# A nanobody against an Arabidopsis RNA cyclase-like protein

A methionine in a loop marked this site on the probable RNA 3'-terminal phosphate cyclase-like protein of Arabidopsis thaliana, alongside several glutamates and a patch of aliphatic side chains. All structures and effects on binding described here were predicted by computer, and none was measured at the bench.

Target sequence: MVMMKKMKGSQSFRQRLLLSTLSSTPISIDEIRADETIPGLRPHEVNLLRLLEIVTDDAVVDINETGTRLKYKPGTIVGGKNLVHSCSLSRSIGYYLEPLLLLGLFGKKPLSIRLKGITNDPRDASVDTFRSTTLNIIKRFGVPAEDLELKIEARGVAPNGGGEVLLTVPNIKTLSAVHWVEEGMVKKIRGTTFSTRVTSDFEHSMRFAARGIFNNLLPDVHIFQDHRAGAQAGKSPGYGISLAAETTTGCFISADTTVSCERPDETGELDVEKKERSPAEDTGVEVASWLLQEIEKGGVVDSTHQGLLFLLCALSEQDVSKVRVGTLSPYAVETLRNIKEFLGVKFAIKPDPLTGTVILKCTGSGLINLSRKLS

Starting nanobody (VHH): EVQLVESGGGLVQPGRSLTLSCAASGFTFSSYAYGWYRQAPGKQRELVAAISGGSTLYADSVKGRFTISRDNAKNSIYLQMNSLRPEDTALYYCARGRKYLVTYFDYWGQGTQVTVSS

The predicted pose of the binder on its target:
Amino acid sequence: MVMMKKMKGSQSFRQRLLLSTLSSTPISIDEIRADETIPGLRPHEVNLLRLLEIVTDDAVVDINETGTRLKYKPGTIVGGKNLVHSCSLSRSIGYYLEPLLLLGLFGKKPLSIRLKGITNDPRDASVDTFRSTTLNIIKRFGVPAEDLELKIEARGVAPNGGGEVLLTVPNIKTLSAVHWVEEGMVKKIRGTTFSTRVTSDFEHSMRFAARGIFNNLLPDVHIFQDHRAGAQAGKSPGYGISLAAETTTGCFISADTTVSCERPDETGELDVEKKERSPAEDTGVEVASWLLQEIEKGGVVDSTHQGLLFLLCALSEQDVSKVRVGTLSPYAVETLRNIKEFLGVKFAIKPDPLTGTVILKCTGSGLINLSRKLS
Amino acid sequence: EVQLVESGGGLVQPGRSLTLSCAASGFTFSSYAYGWYRQAPGKQRELVAAISGGSTLYADSVKGRFTISRDNAKNSIYLQMNSLRPEDTALYYCARGRKYLVTYFDYWGQGTQVTVSS
């Protein structure tokens, strides 16, 4: 008889489902927003459960009438080709990409899935950040580079989305442990601006403002434009910028943001001429400044990638991983708790006061992909 | 007051070695990156070497010959210059800048002259 792990509340929903599935641990979650005006699971949380049913076999999902209680029995991760999932518009595709990247590695088959929805939104990492930074972090753990890819087929922003990406993830047997403590020094900055259903002048403004900050700091800066029109522009007006710094030791530090233009005028255009300083210029300055702050924190990943880094370390072979990060984010601390709860992996944490960074060490759980024998 | 004071320059023969030092004061030493720049007469100032934490970077013209190091206990930065060439003749500056960035420095020392000649 397999006992369900009992939990309460809405916190860590995505990670609880991810870790439940990877560890084959059934879970029961009670009191999901039970005392809120609108109780229960949110649309993106239910949609994540549907996605799990697509990429696994024999998952059992039982949700009560109010959505305040979930019983989840994880299935076997299968993966597969020609899969399609329409993501809820209450969060971006990035909400779903994070768990999919890890699940796809441990599937019976390689994963090839089209995700439709919002590609860029400030609440989640953008598809640009996944492509420029997140995939490179995963590749450090022994994942074949040419088989791990994210293609941006169409862009979409809130509220109506209309974006589409194609994710391919190889299935692997194990993740390698890492020794990754050297940040190096920033040698180049690369970026992408995008615009959908607005003038491409927003991209020029963001690029110009960001370059204004970087021109005095390093010579190798290149920011590409990705203006989308027609079917590839999605259903809502918006623009954004994603930046990544690459270091001499192969670290990537990223920052991004997206502006979803509130209901534009009757023509669908924004009037940038009315402002002494355009919102696009402010956006470029904000993201460039944020990138510099993340760089100065040190560590081999930015604050938003700390959680993924720790998950990868904990899932890796039974050998020691050692990683350096900047100040731990609240999300990263929550991730460490969830890792201990589901995988039994405990991190040793050693501050380095001379640099303001933190060293974390663990012995990986040694997760082995046996799904092809268990399907 | 922020100060960077270079020392150790001088006249040396080609093929010999020299160690430059830079004493830093007036700020938290470990919070910054450091570099050595040089400027020959009639030429632009160029980066020679940089250090942030344990990471280092070198100009191609000095790789394998020069070594940058730091001593956090002494608030000092060093440039060990081996196999010196006449082309290394320049005024050498110690500089302070943002951690993990390679090309921007916000404070400079006065410089120390290195002359390599027969």

Residues were numbered sequentially along each chain, without an antibody numbering scheme. Each round made swaps in the template, meaning the best binder so far.

## CDR3 and the aliphatic patch

Round 1 put histidine in place of Arg98 and tryptophan in place of Leu101, and predicted binding was reduced. Arg98 had formed a salt bridge with the target's Glu296, and Leu101 had rested on its Val186. The variant could not be placed reliably, so the lost charge and the added bulk were only possible causes.

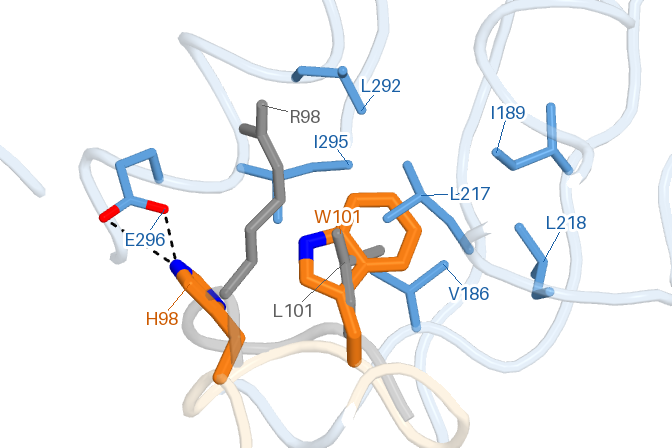
Histidine in place of Arg98 and tryptophan in place of Leu101 near target Val186 and Glu296, with old side chains gray, new ones orange and target residues blue. Dashes in these pictures mark polar contacts in a single prediction; a bond that most other predictions lack is treated as absent in the text.

Round 2, with aspartate in place of Gly54 and phenylalanine in place of Leu101, came out ahead in the prediction and became the template. Where leucine had met only target Val186, the phenyl ring also reached Leu217, Leu292 and Ile295, plausibly burying more nonpolar surface. Asp54 gained a salt bridge with target Arg324, though it sat near the like charge of target Asp352. Either swap could have contributed.

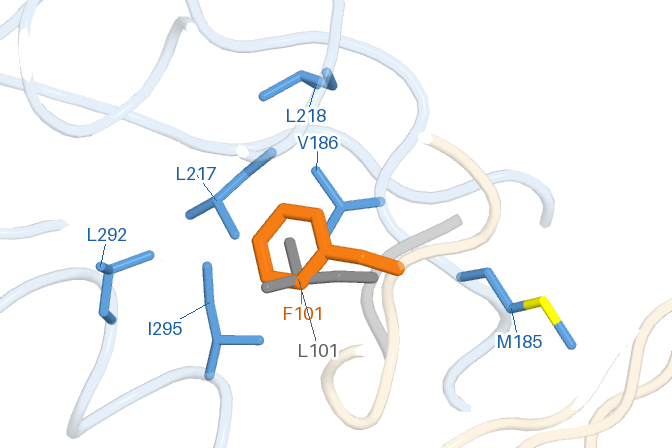
Phenylalanine in place of Leu101, with target Val186, Leu217, Leu292 and Ile295.

## CDR2 and the flanks of CDR3

In round 3, valine in place of Ala33, glycine in place of Asp54 and serine in place of Tyr107 left predicted binding essentially unchanged, and the template stayed. The bridge to target Arg324 disappeared. Val33 picked up target Met185 while the binder's Ala50 and Ser55 let go of it, so gains and losses may have cancelled. Position 107 made no lasting contact in either form.

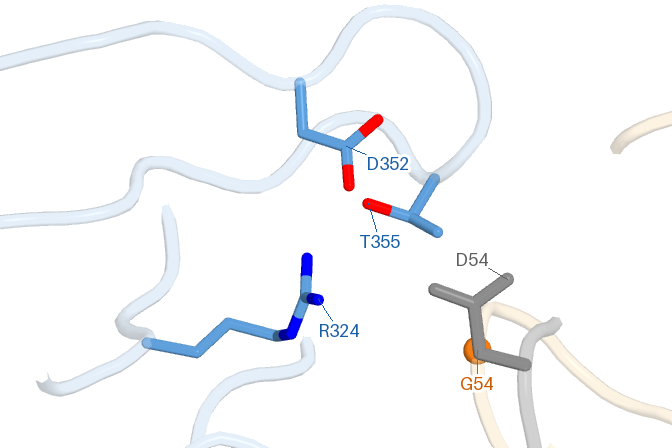
Glycine in place of Asp54, with target Arg324, Asp352 and Thr355.

Round 4 combined valine in place of Ile51, glutamine in place of Ser55, tryptophan in place of Thr56 and isoleucine in place of Tyr104, for a large predicted loss. In the template, Ser55 had hydrogen-bonded to the backbone of target Gly184, Ile51 and Thr56 had grazed target Met185, and Tyr104 had lain along the target from Asn215 to Pro219. No trustworthy pose emerged, and the damage could not be assigned to one swap.

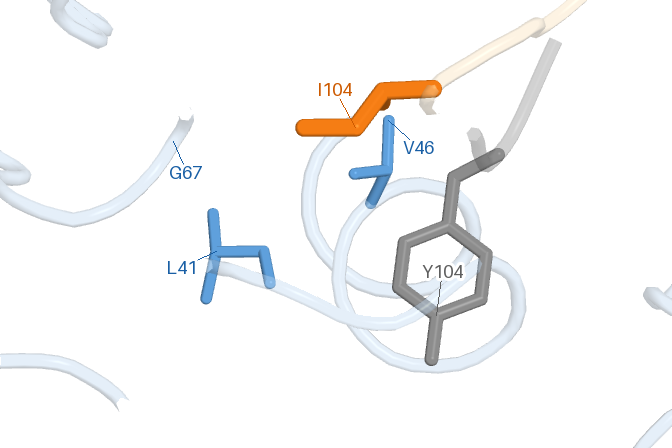
Isoleucine in place of Tyr104, with the old binder overlaid on the new pose and target Leu41, Val46 and Gly67 drawn.

Round 5 introduced asparagine in place of Ser30, glycine in place of Asp54, isoleucine in place of Leu57, leucine in place of Phe105 and valine in place of Tyr107. The set was computed to be favorable, and all five were carried forward. Ile57 lay against target Met185 as leucine had, the bridge to target Arg324 was lost, and the other three positions had no stable contacts. This did not explain the gain, but it again suggested that the bridge was dispensable, perhaps because target Asp352 offset it.

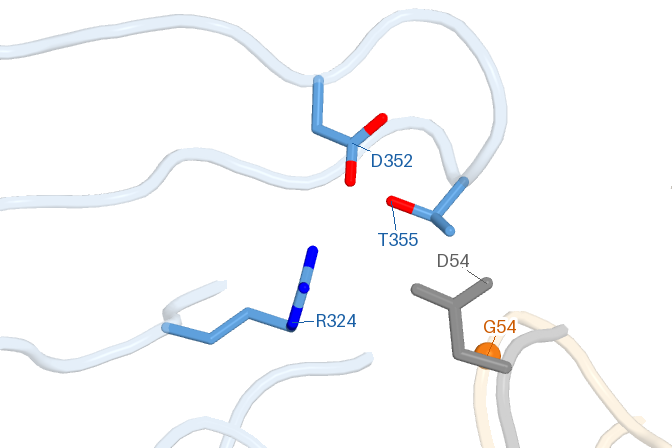
Glycine in place of Asp54, shown beside target Arg324, Asp352 and Thr355.

## CDR3 around the target's Leu217

Round 6 tried serine in place of Asn30 and aspartate in place of Thr103, which were predicted to be tolerated but were not adopted. Thr103 had hydrogen-bonded to the backbone of target Leu217 and touched Pro219, whereas aspartate leaned on target Leu218 and Pro219. A new backbone hydrogen bond from the binder's Tyr104 to target Leu217 may have compensated. Ser30 only brushed target Leu354.

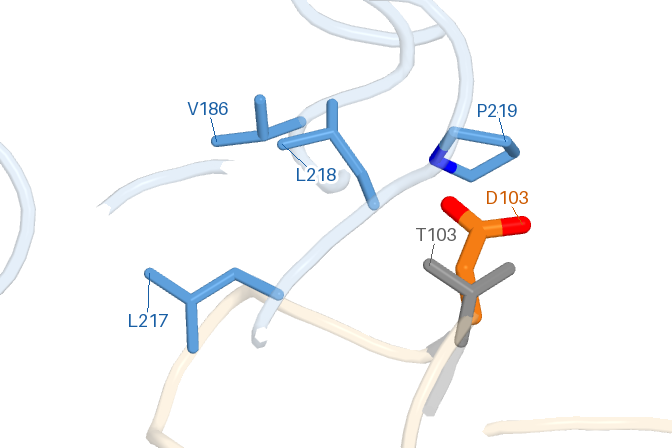
Aspartate in place of Thr103, with target Leu217, Leu218 and Pro219.

With tyrosine in place of Phe101 in round 7, predicted binding was greatly reduced. The ring kept target Val186, Leu217 and Ile295 but lost Leu218 and Leu292. The binder's Arg98 also came off the patch, and its Ser55 lost the hydrogen bond to target Gly184. Since only a hydroxyl had been added, the likely cause was a polar group forced into tight, nonpolar surroundings.

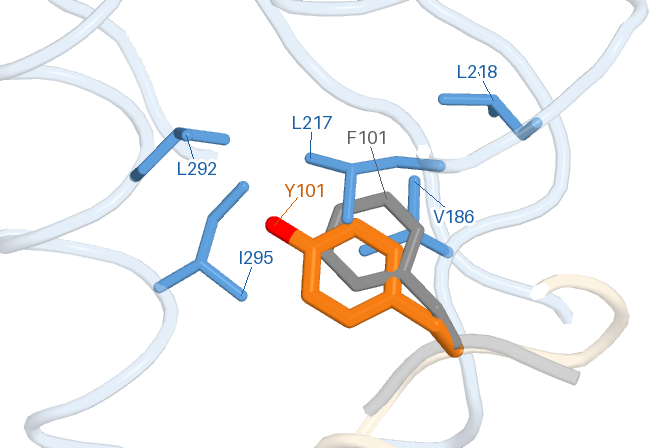
Tyrosine in place of Phe101, with target Val186, Leu217, Leu218, Leu292 and Ile295.

Phenylalanine in place of Tyr104, in round 8, came out behind in the prediction. Tyrosine had covered the target from Asn215 to Pro219, while phenylalanine found no settled contact. Here the hydroxyl apparently helped hold the ring against a partly polar surface, although no specific hydrogen bond accounted for this.

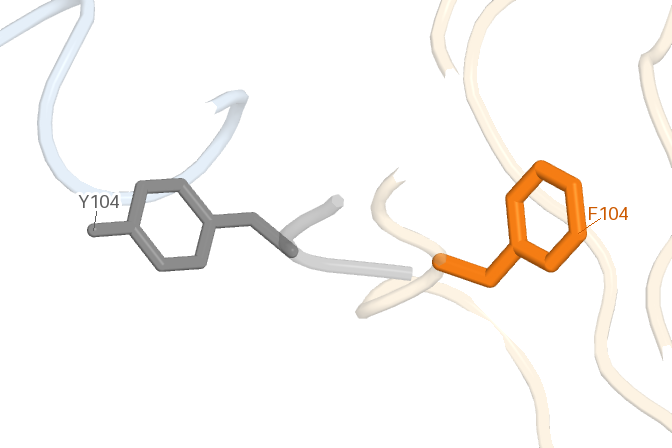
Phenylalanine in place of Tyr104, with the old binder overlaid on the new pose and no target residue near enough to draw.

Round 9 brought serine in place of Asn30, leucine in place of Tyr34 and aspartate in place of Thr103. Predicted binding was improved, and this became the template. Asp103 again met target Leu218 and Pro219, while the binder's Gly54 and Lys99 gained hydrogen bonds to target Glu183 and Thr355, respectively. Only Leu34 distinguished this variant from that of round 6. It had no steady contact with the target, so it probably acted indirectly, perhaps by adjusting how the loops sat.

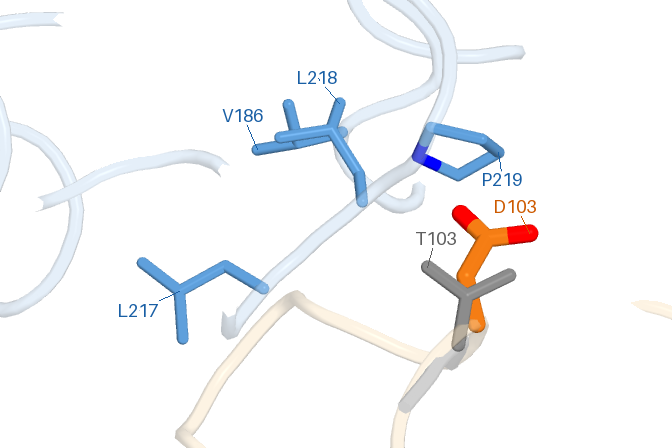
Aspartate in place of Thr103, shown beside target Val186, Leu217, Leu218 and Pro219.

## Behind the contact surface

In round 10, methionine in place of Leu105 was computed to be neutral and was not kept. Neither side chain engaged the target, and the binder's Tyr104 slipped off target Asn215 at no evident cost.

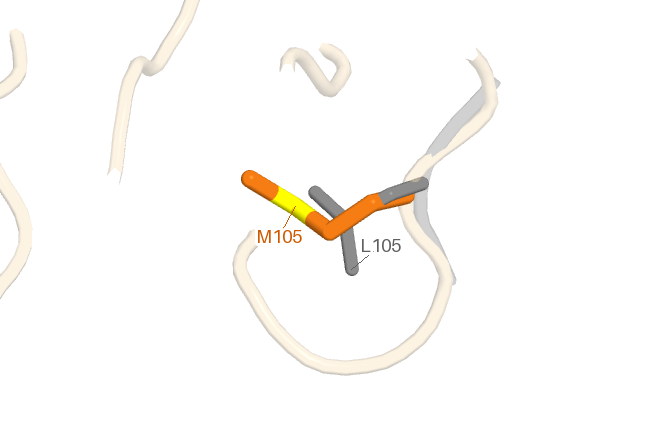
Methionine in place of Leu105, with no target residue near enough to draw.

Round 11 paired methionine in place of Leu34 with methionine in place of Leu105, giving a slight predicted loss. Neither position held the target, but the backbone hydrogen bond from Gly54 to target Glu183 disappeared. Comparison with round 10 pointed to a mild, indirect preference for leucine at position 34.

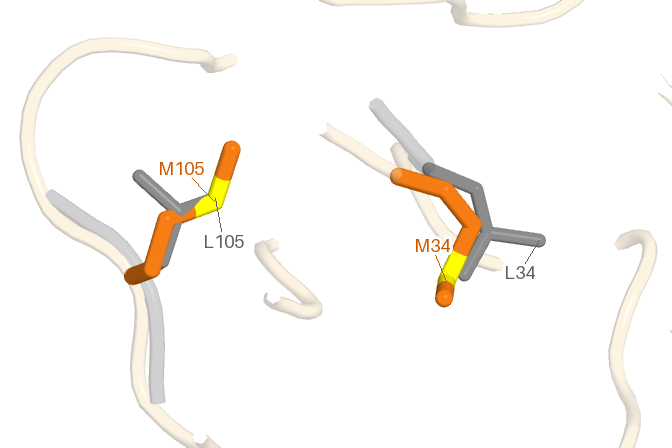
Methionine in place of both Leu34 and Leu105, with no target residue within drawing range.

## Around the target's Met185 loop

Round 12 put glutamate in place of Arg98, methionine in place of Tyr100 and phenylalanine in place of Val102, a combination predicted to be damaging. Met100 kept the backbone pairing with target Val186 and the contact with Ile295, but lost tyrosine's hydrogen bond to Glu183 and its packing against Glu183, Glu296 and Gly298. Glu98 lost target Leu292 and brought negative charge to an already acidic site. Phe102 kept target Met185 and added Thr248. The losses at positions 98 and 100 were plausible causes, though no swap was tested alone.

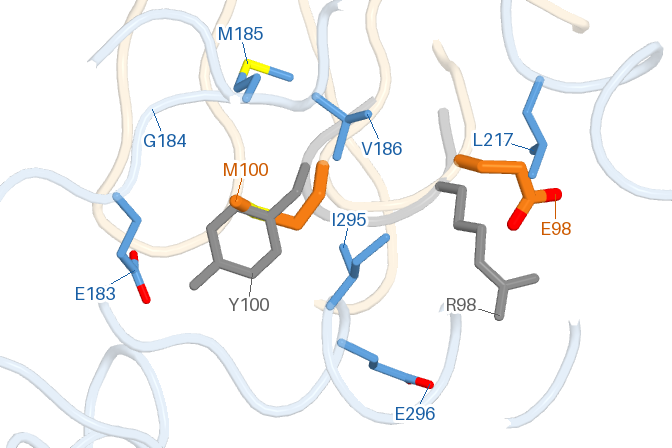
Methionine in place of Tyr100 and glutamate in place of Arg98, with target Glu183, Val186, Leu217, Ile295 and Glu296.

Round 13, with methionine in place of both Leu34 and Leu105 and alanine in place of Arg96, came out slightly behind in the prediction. None of these positions had a stable target contact, although Ser55 lost a hydrogen bond to target Glu183. The resemblance to round 11 suggested that Arg96 mattered little.

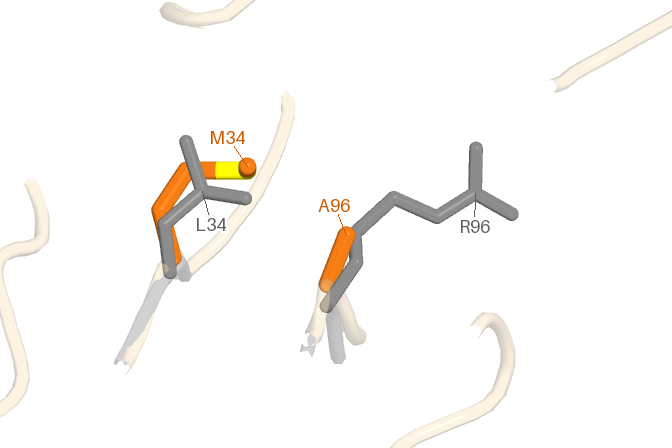
Methionine in place of Leu34 and alanine in place of Arg96, with no target residue near enough to draw.

Round 14 used methionine in place of each of Leu34, Ile57 and Leu105, and was computed to be slightly unfavorable. Met57 held target Met185 but gave up Thr248, and Gly54 again lost its bond to target Glu183. The swap at position 57 added no clear penalty to that seen in round 11.

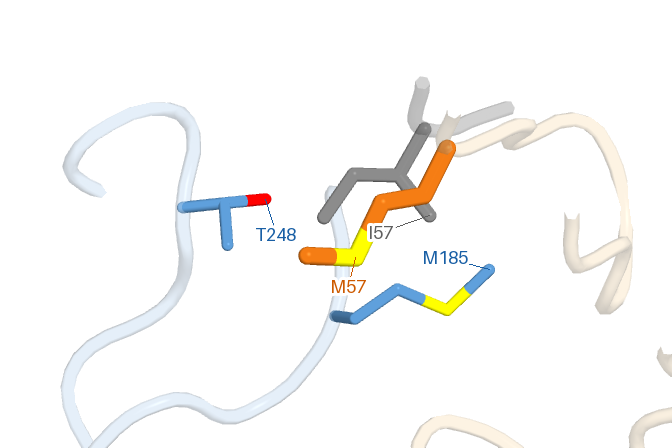
Methionine in place of Ile57, with target Met185 and Thr248.

## The whole interface

The best design came from round 9, with a confidently modelled interface and predicted binding far improved over the start. It carried leucine in place of Tyr34, isoleucine in place of Leu57, phenylalanine in place of Leu101, aspartate in place of Thr103, leucine in place of Phe105 and valine in place of Tyr107.

Final nanobody: EVQLVESGGGLVQPGRSLTLSCAASGFTFSSYALGWYRQAPGKQRELVAAISGGSTIYADSVKGRFTISRDNAKNSIYLQMNSLRPEDTALYYCARGRKYFVDYLDVWGQGTQVTVSS

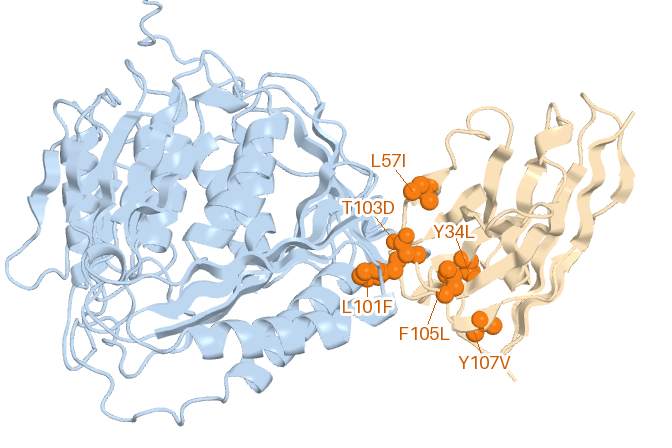
The final complex, with the target pale blue, the binder pale orange and side chains that differ from the start as orange spheres.

The predictions favored three aromatic residues in CDR3: Tyr100 reaching target Glu183 while pairing with the Val186 backbone, Phe101 on the aliphatic patch, and Tyr104 along the target from Asn215 to Pro219. Around them, the best design set nonpolar Ile57 and Val102 against target Met185, small Gly54 and Ser55 against the Glu183 loop, and Arg98 on target Leu217 and Leu292. Leucine was preferred at the supporting position 34, and a salt bridge from position 54 appeared optional. The clearest things to avoid were adding a ring hydroxyl at position 101 and removing the one at 104. Replacing Ser55, Arg98 or Tyr100 was also disfavored in the predictions, though only ever tested alongside other swaps.